Tuning a helical minibinder against an HxlR family regulator

The starting design is a 91-residue helical minibinder, modelled against an HxlR family transcriptional regulator from Pseudomonadota.

Target sequence: MTAGQKCPVETTVDVTGGKWKPMIIYRLLDGPRRFGELRRLVGDPSQRSLTMQLRELEADGIVDREVFAEVPPRVEYSLTPFGQTLAPVLIAMRDWGIAFQKRRSQSEACLR

Starting design: NNHASLRIKQAFAEWLEEQMKDPEVAEAFGDEGARKLRLFIRLIKRLAKRLAEIAAEGASEEALEAAEKTDFDLEVPRLELLDMWDRYEAR

Predicted starting complex, target first:
């Protein structure tokens, strides 16, 4: 086991995993979103927590933040072209989750 | 660069402060909402001034860390104000 080397699955988990990041990425698959809309779609994390998660995703090259020079300013979050390549990963996670929920007699929690 | 966006952030707080002078606008947010808006406007202005002061002190590692922290602390209330305004406009 070499220092600093990771299995690529671990790399994906480090970048996309955690309490909020998978849902943030999932909700951005369909296009850009404003902060408040995104916050509500991912389950109302605190503003501080969501801001931090988005800055981390931006630093990892997954999310773009765009500020449109108008008054009031429009701020939108979207997936980068590289971040968009996560779509099949998130869709596979959703599909697996659906199957698992059926085994437990619950089926629609992720679709909210 | 990131400090150019600071001017945009201050401009929004100043613009929103001007909108709040209209009592019909202020009333639409309610007493608590209007208080929150005014509090966050003052906070954003204070933090923006702090960022400018840090920039004037130079580019030491300590100054850069302080600027990053202050920018984060400014961004949180700014995004809240934008969301409150977006919801007001959407009504």
């Amino acid at each position: 086991m070499t220092a600093g080397q990771k299995c690529p699955v671990e790399t994906t988990v480090d970048v996309t995993g955690g309490k909020w990041k998978p849902m943030i990425i999932y909700r951005l698959l369909d296009g850009p979103r404003r902060f408040g809309e995104l916050r509500r779609l991912v389950g109302d994390p605190s503003q501080r927590s969501l801001t931090m998660q988005l800055r981390e995703l931006e630093a990892d090259g997954i999310v773009d933040r765009e500020v449109f020079a108008e008054v009031p300013p429009r701020v939108e979050y979207s997936l980068t072209p590289f971040g968009q390549t996560l779509a099949p990963v998130l869709i596979a996670m959703r599909d697996w989750g659906i199957a698992f929920q059926k085994r437990r007699s619950q089926s629609e929690a992720c679709l909210r | 660069n990131n400090h150019a966006s600071l001017r945009i952030k201050q401009a929004f707080a100043e613009w929103l402060e001007e909108q709040m002078k209209d009592p019909e606008v202020a009333e639409a947010f309610g007493d608590e909402g209007a208080r929150k808006l005014r509090l966050f406007i003052r906070l954003i202005k204070r933090l923006a001034k702090r960022l400018a002061e840090i920039a004037a002190e130079g580019a030491s590692e300590e100054a850069l860390e302080a600027a990053e922290k202050t920018d984060f602390d400014l961004e949180v209330p700014r995004l809240e104000l934008l969301d409150m305004w977006d919801r007001y406009e959407a009504r």

Binder helix 4 lies along an arginine-rich surface, pairing acidic side chains with the target's Arg34, Arg40, Arg48, Arg55 and Arg65 and setting nonpolar ones against its Phe35, Thr51 and Met52. Binder helix 1 covers a target loop containing Val71, Pro72 and Pro73. Every structure and change in binding here comes from computation, not measurement.

Each mutant is built from, and compared with, the best design so far. Replacements are always in the binder.

1. Problem: Ser5, in helix 1, has no steady partner, while Leu82, in helix 4, rests on target Pro73. Is S5E/L82N harmful or helpful to the complex? Solution: Helpful, by a large predicted margin, and both replacements are kept. Glu5 forms a salt bridge with target Arg65 and lies against Val67, while Asn82 only grazes the target. The new charge pair plausibly outweighs contacts lost by binder Phe72, Val76 and Glu80, though neither replacement is tested alone.

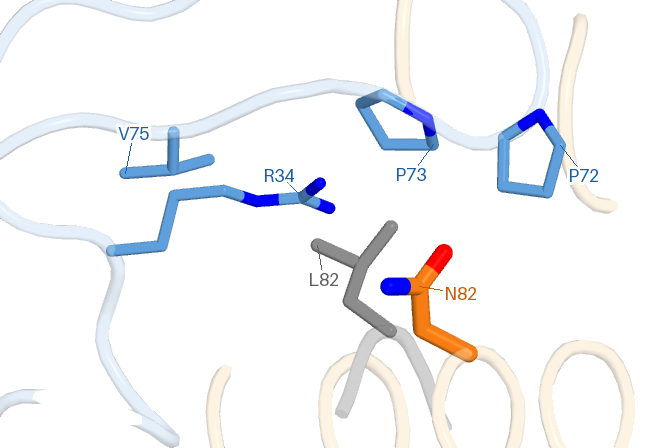
L82N beside target Arg34, Pro72 and Pro73, with the old side chain gray, the new one orange and target residues blue. Here and below, any dashes link polar atoms that lie close in one sampled model; a bond that most other predictions lack is treated as absent in the text.

2. Problem: In helix 1, Ile8 touches target Val67, Ala69 and Pro73, and the binder's Trp15 covers target Val71 and Pro72. What happens to binding in the I8N/W15Y mutant? Solution: It likely falls sharply. Tyr15 keeps the tryptophan's partners, but Asn8 just brushes target Ala69. A polar amide probably suits this nonpolar patch poorly.

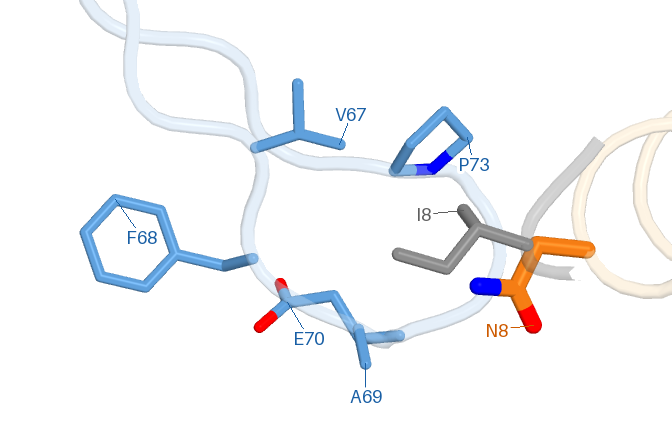
I8N near target Val67, Ala69 and Pro73.

3. Problem: In helix 4, Asp71 pairs with target Arg55, and Leu79 leans on target Phe35. Does D71Y/L79T hurt binding? Solution: Yes, predicted binding suffers badly. The mutant cannot be placed reliably on the target. Losing a charge pair and shortening a hydrophobic side chain could both contribute.

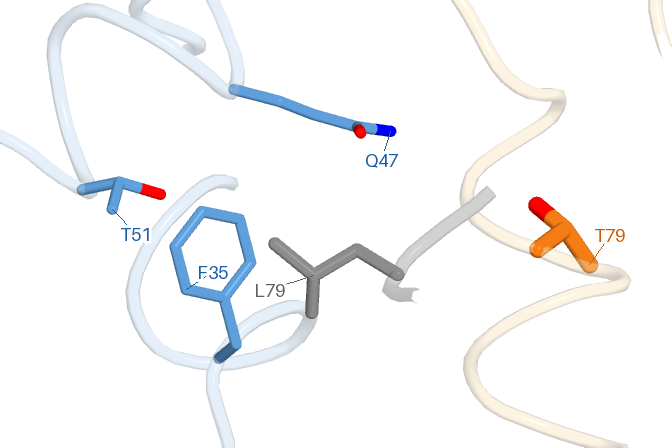
L79T overlaid on the earlier pose, near target Phe35, Gln47 and Thr51.

4. Problem: Midway along helix 4, Glu75 touches target Thr51, and Val76 touches target Arg48. Is E75M/V76E harmful or helpful? Solution: Very harmful, the prediction says. No dependable arrangement emerges, so one can only infer that acidic and nonpolar side chains cannot simply trade places here.

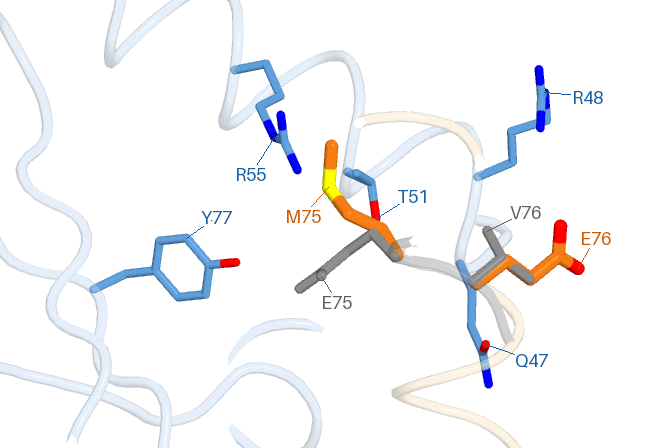
E75M/V76E overlaid on the earlier pose, near target Arg48 and Thr51.

5. Problem: Binder Glu75 meets target Thr51, while Arg78, a turn further along, skims target Pro73 and Val75. What happens to binding with E75N/R78M? Solution: It likely goes down. Both new side chains make only glancing contact. Helix 4 gains packing elsewhere, but Asp71 loses its salt bridge to target Arg55 and Glu5 leaves target Val67, apparently a poor trade.

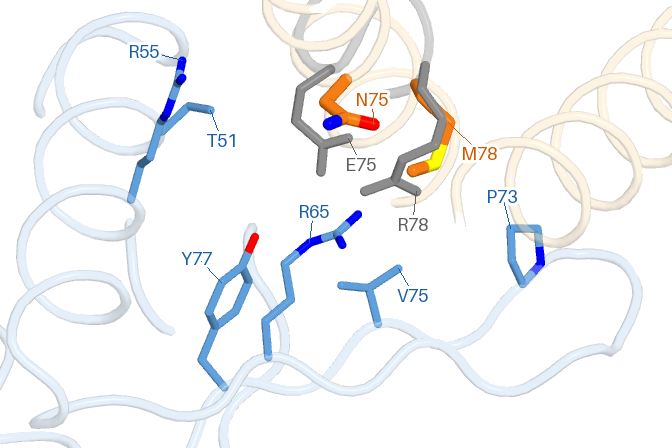
E75N/R78M with target Thr51, Arg65, Pro73 and Val75.

6. Problem: Phe12, in helix 1, covers target Pro72 and Pro73. Phe72, in helix 4, nestles against target Arg48, Thr51 and Met52. Does F12N/F72L hurt binding? Solution: Yes, the computed loss is large. The binder's placement becomes uncertain, perhaps because both helices give up a broad aromatic surface at once.

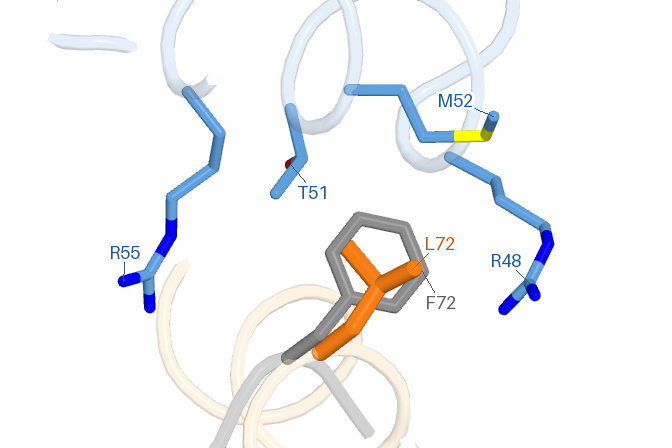
F72L among target Arg48, Thr51, Met52 and Arg55.

7. Problem: Binder Leu79 contacts target Phe35, and the binder's Glu80 hardly reaches target Gln47. Is L79T/E80Y harmful or helpful? Solution: Strongly harmful in the model, with no trustworthy pose to inspect. This repeat loss with L79T suggests that threonine is too short or polar for the target's ring, although its companion replacements may share the blame.

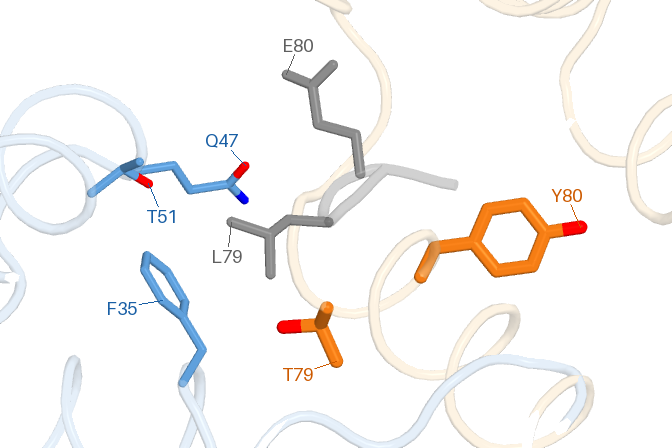
L79T/E80Y overlaid on the earlier pose, near target Phe35 and Gln47.

8. Problem: Binder Glu5 engages target Arg65 and Val67, while binder Phe72 lies on target Arg48, Thr51 and Met52. What happens to binding in the E5T/F72D mutant? Solution: It likely drops steeply. The complex is too uncertain to read, but threonine cannot form a salt bridge, and aspartate is presumably a poor substitute for a nonpolar ring.

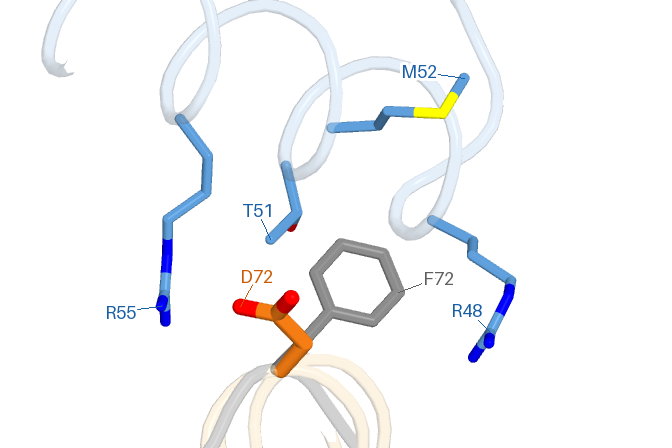
F72D overlaid on the earlier pose, near target Arg48, Thr51 and Met52.

9. Problem: Binder Ile8 sits against target Val67, Ala69 and Pro73, and binder Glu75 against target Thr51. Does I8V/E75Y hurt binding? Solution: Yes, it is predicted to hurt greatly. No clear docking is found. Valine may reach less of the patch, while tyrosine adds bulk and removes an acid facing a positive surface.

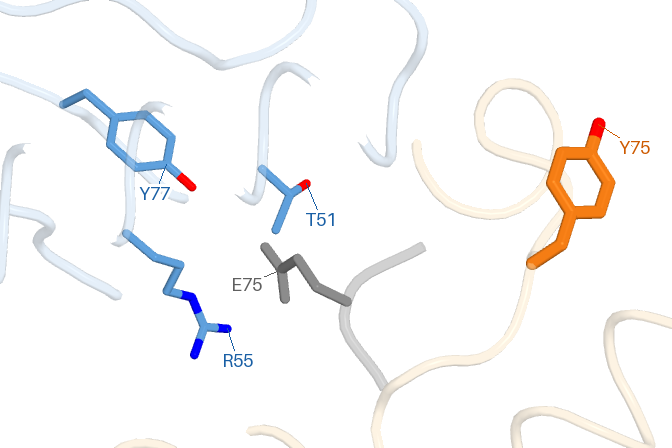
E75Y overlaid on the earlier pose, near target Thr51, Arg55 and Tyr77.

10. Problem: Binder Asp71 pairs with target Arg55, next to where binder Phe72 meets target Arg48, Thr51 and Met52. Is D71S/F72Y harmful or helpful? Solution: Harmful, with a large computed loss. Ser71 has no steady partner, and Tyr72 rests on target Arg55 instead of the old site. Binder Asp73 and Glu75 also lose their contacts with target Arg48 and Thr51, respectively. The added hydroxyl may displace the ring, though the missing acid could matter too.

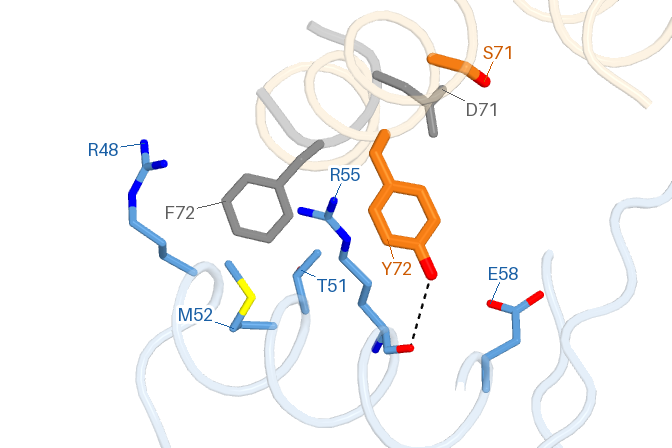
D71S/F72Y with target Arg48, Thr51, Met52 and Arg55.

11. Problem: Binder Glu5 bridges to target Arg65, and binder Glu75 lies on target Thr51. What happens to binding with E5Y/E75S? Solution: It likely goes far down. The model settles on no convincing complex, possibly because removing both acids weakens attraction to the target's arginines.

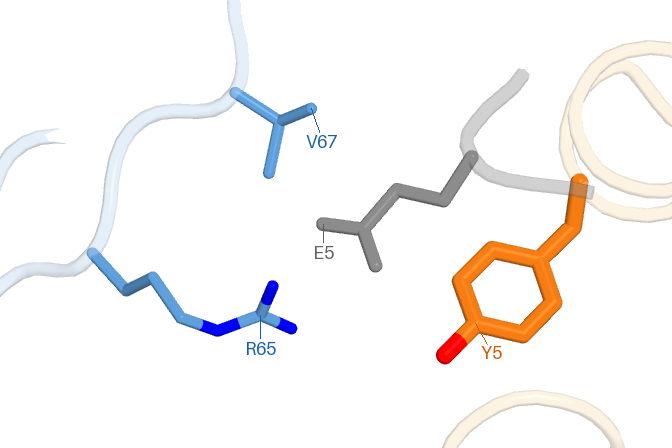
E5Y overlaid on the earlier pose, near target Arg65 and Val67.

12. Problem: The binder's Glu5 and Asp73 form salt bridges with target Arg65 and Arg48, respectively. Does E5R/D73Y hurt binding? Solution: Yes, a severe loss is expected. The pose is unresolved, but neither salt bridge can survive, and an arginine at position 5 would probably repel target Arg65.

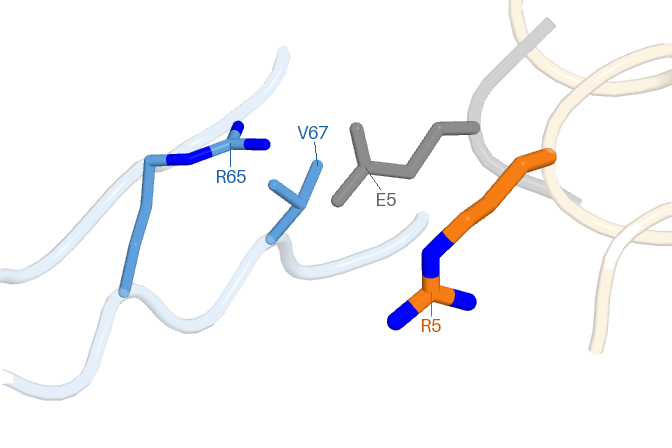
E5R overlaid on the earlier pose, near target Arg65 and Val67.

13. Problem: Binder Phe12 lies over target Pro72 and Pro73, and binder Glu75 touches target Thr51. Is F12I/E75R harmful or helpful? Solution: Predicted to be very harmful. Contacts cannot be assigned with confidence. Isoleucine lacks the flat face that suits proline rings, and the charge reversal may be unwelcome among the target's arginines.

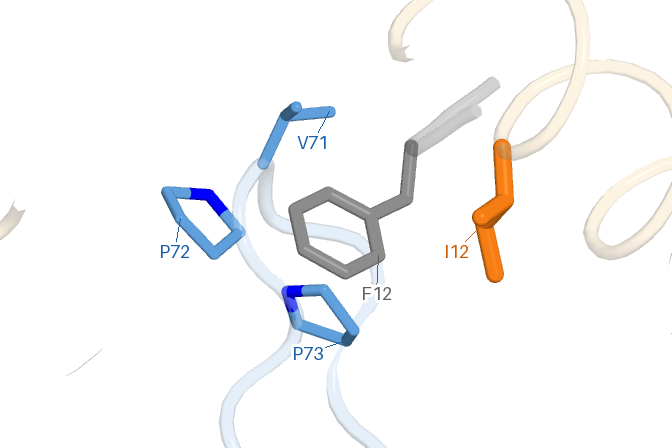
F12I overlaid on the earlier pose, near target Val71, Pro72 and Pro73.

14. Problem: Binder Phe72 contacts target Arg48, Thr51 and Met52, and binder Asp73 pairs with that same arginine. What happens to binding in the F72A/D73F mutant? Solution: It likely goes down. Ala72 scarcely reaches the target, but Phe73 lies against target Arg48, and binder Glu68 gains a salt bridge to target Arg55. These contacts may explain why the loss is milder than in earlier mutants at position 72.

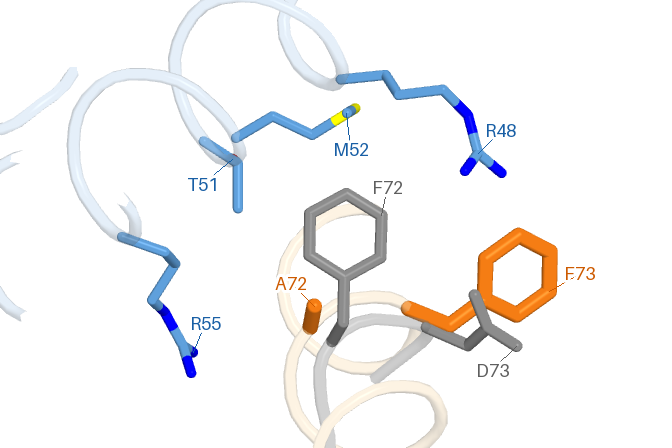
F72A/D73F with target Arg48, Thr51, Met52 and Arg55.

15. Problem: Binder Asp71 pairs with target Arg55, while binder Arg78 only brushes target Pro73 and Val75. Does D71S/R78F hurt binding? Solution: No, it is predicted to help, and this becomes the best design so far. Phe78 settles onto target Pro73 and Val75. Binder Phe72, Val76 and Leu79 gain contacts with target Arg55, Thr51 and Val75, respectively, although Ser71 gives up the salt bridge and Glu5 leaves target Val67. Better nonpolar packing is a plausible cause, though neither replacement is isolated. Since D71S is tolerated here, F72Y looks the likelier culprit in mutant 10.

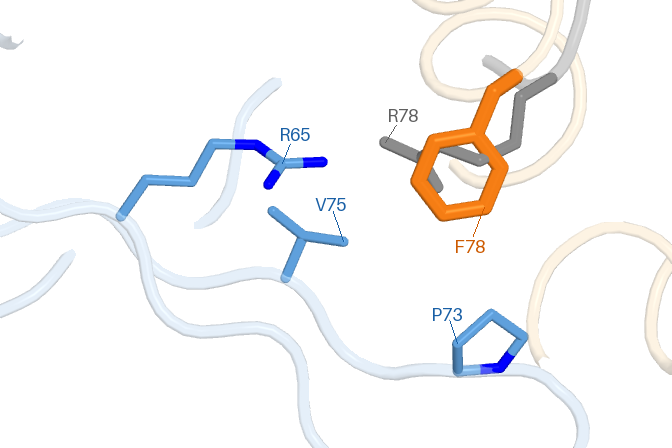
R78F beside target Arg65, Pro73 and Val75.

16. Problem: Neither Ile44, in binder helix 3, nor Pro77, in helix 4, steadily touches the target. Is I44A/P77V harmful or helpful? Solution: Neither; the prediction is roughly neutral, and the pair is not kept. Ala44 and Val77 also lack steady partners, which probably explains the indifference.

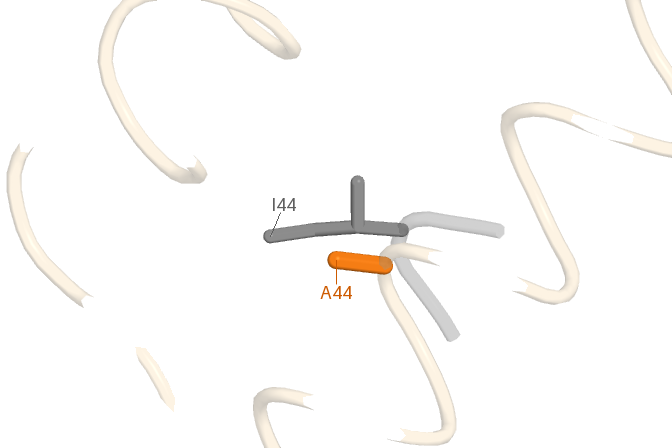
I44A, with no target residue close enough to draw.

17. Problem: Asp31, in binder helix 3, has no steady target contact, while Arg87, in helix 4, sits near the like charge of target Arg40. What happens to binding with D31E/R87Q? Solution: It likely stays put, and neither replacement is carried forward. Glu31 finds no partner, and Gln87 grazes target Arg40. Any repulsion relieved seems to matter little.

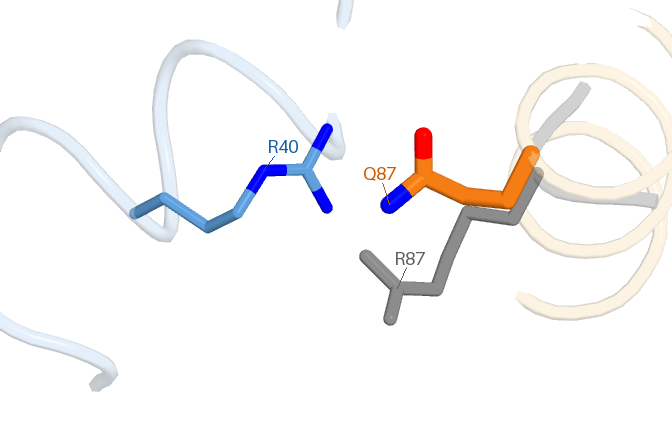
R87Q beside target Arg40.

18. Problem: Binder Phe72 now touches target Arg48, Thr51, Met52 and Arg55, and Trp85, late in helix 4, rests on target Pro72. Does F72D/W85F hurt binding? Solution: Yes, modelled binding is far worse. Phe85 keeps the proline contact. Asp72 engages only target Arg55, through packing, a salt bridge and a backbone hydrogen bond, which apparently cannot replace the ring's broader fit.

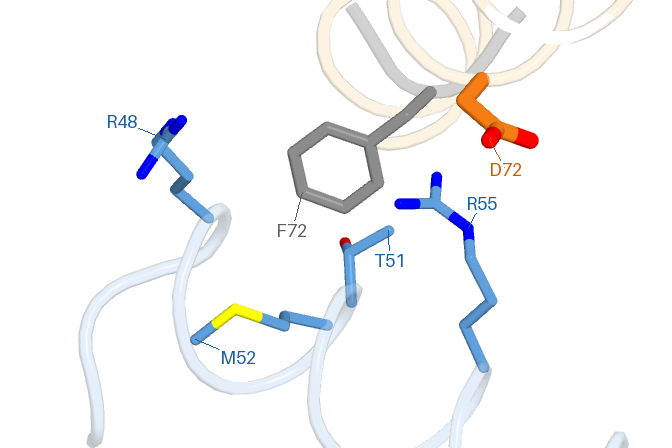
F72D among target Arg48, Thr51, Met52 and Arg55.

The best design overall is mutant 15, carrying S5E/D71S/R78F/L82N. It is predicted to bind far better than the start, with a confidently modelled interface. In it, binder Asn82 hydrogen-bonds to the backbone of target Pro73, and binder Glu68 pairs with target Arg55.

Final sequence: NNHAELRIKQAFAEWLEEQMKDPEVAEAFGDEGARKLRLFIRLIKRLAKRLAEIAAEGASEEALEAAEKTSFDLEVPFLELNDMWDRYEAR

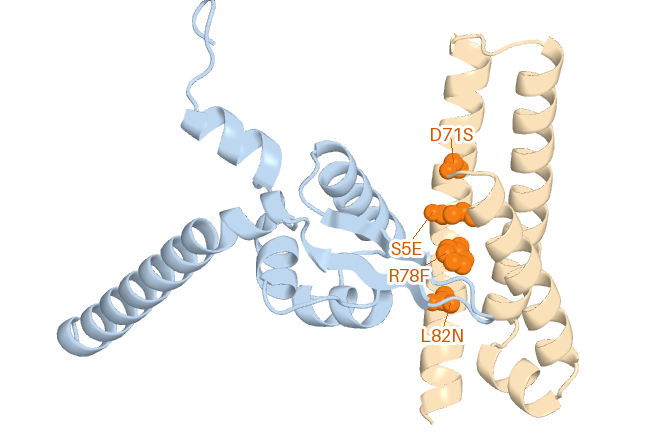
The final complex, with the target pale blue, the binder pale orange and side chains that differ from the start as orange spheres.

What does this target want? Because replacements come in pairs, lessons about single positions are inferences. The predictions favor a nonpolar center on binder helix 4: phenylalanine at 72 against the target helix bearing Thr51 and Met52, valine at 76 beside it, and leucine at 79 on target Phe35. Around the target's Pro72 and Pro73, they favor hydrophobic and aromatic cover from binder Ile8, Phe12 and Phe78, with Trp15 and Trp85 alongside.

They also favor acids facing the arginines, especially binder Glu5 and Glu75 toward target Arg65 and binder Asp73 toward target Arg48. Binder Asp83 and Asp86 pair with target Arg40 and Arg34 but are untested, while the acid at 71 appears dispensable. The predictions argue against removing or reversing the charges at 5, 73 and 75, putting small polar residues at 8, 12 or 79, and replacing Phe72, even with tyrosine or a side chain that gains a salt bridge.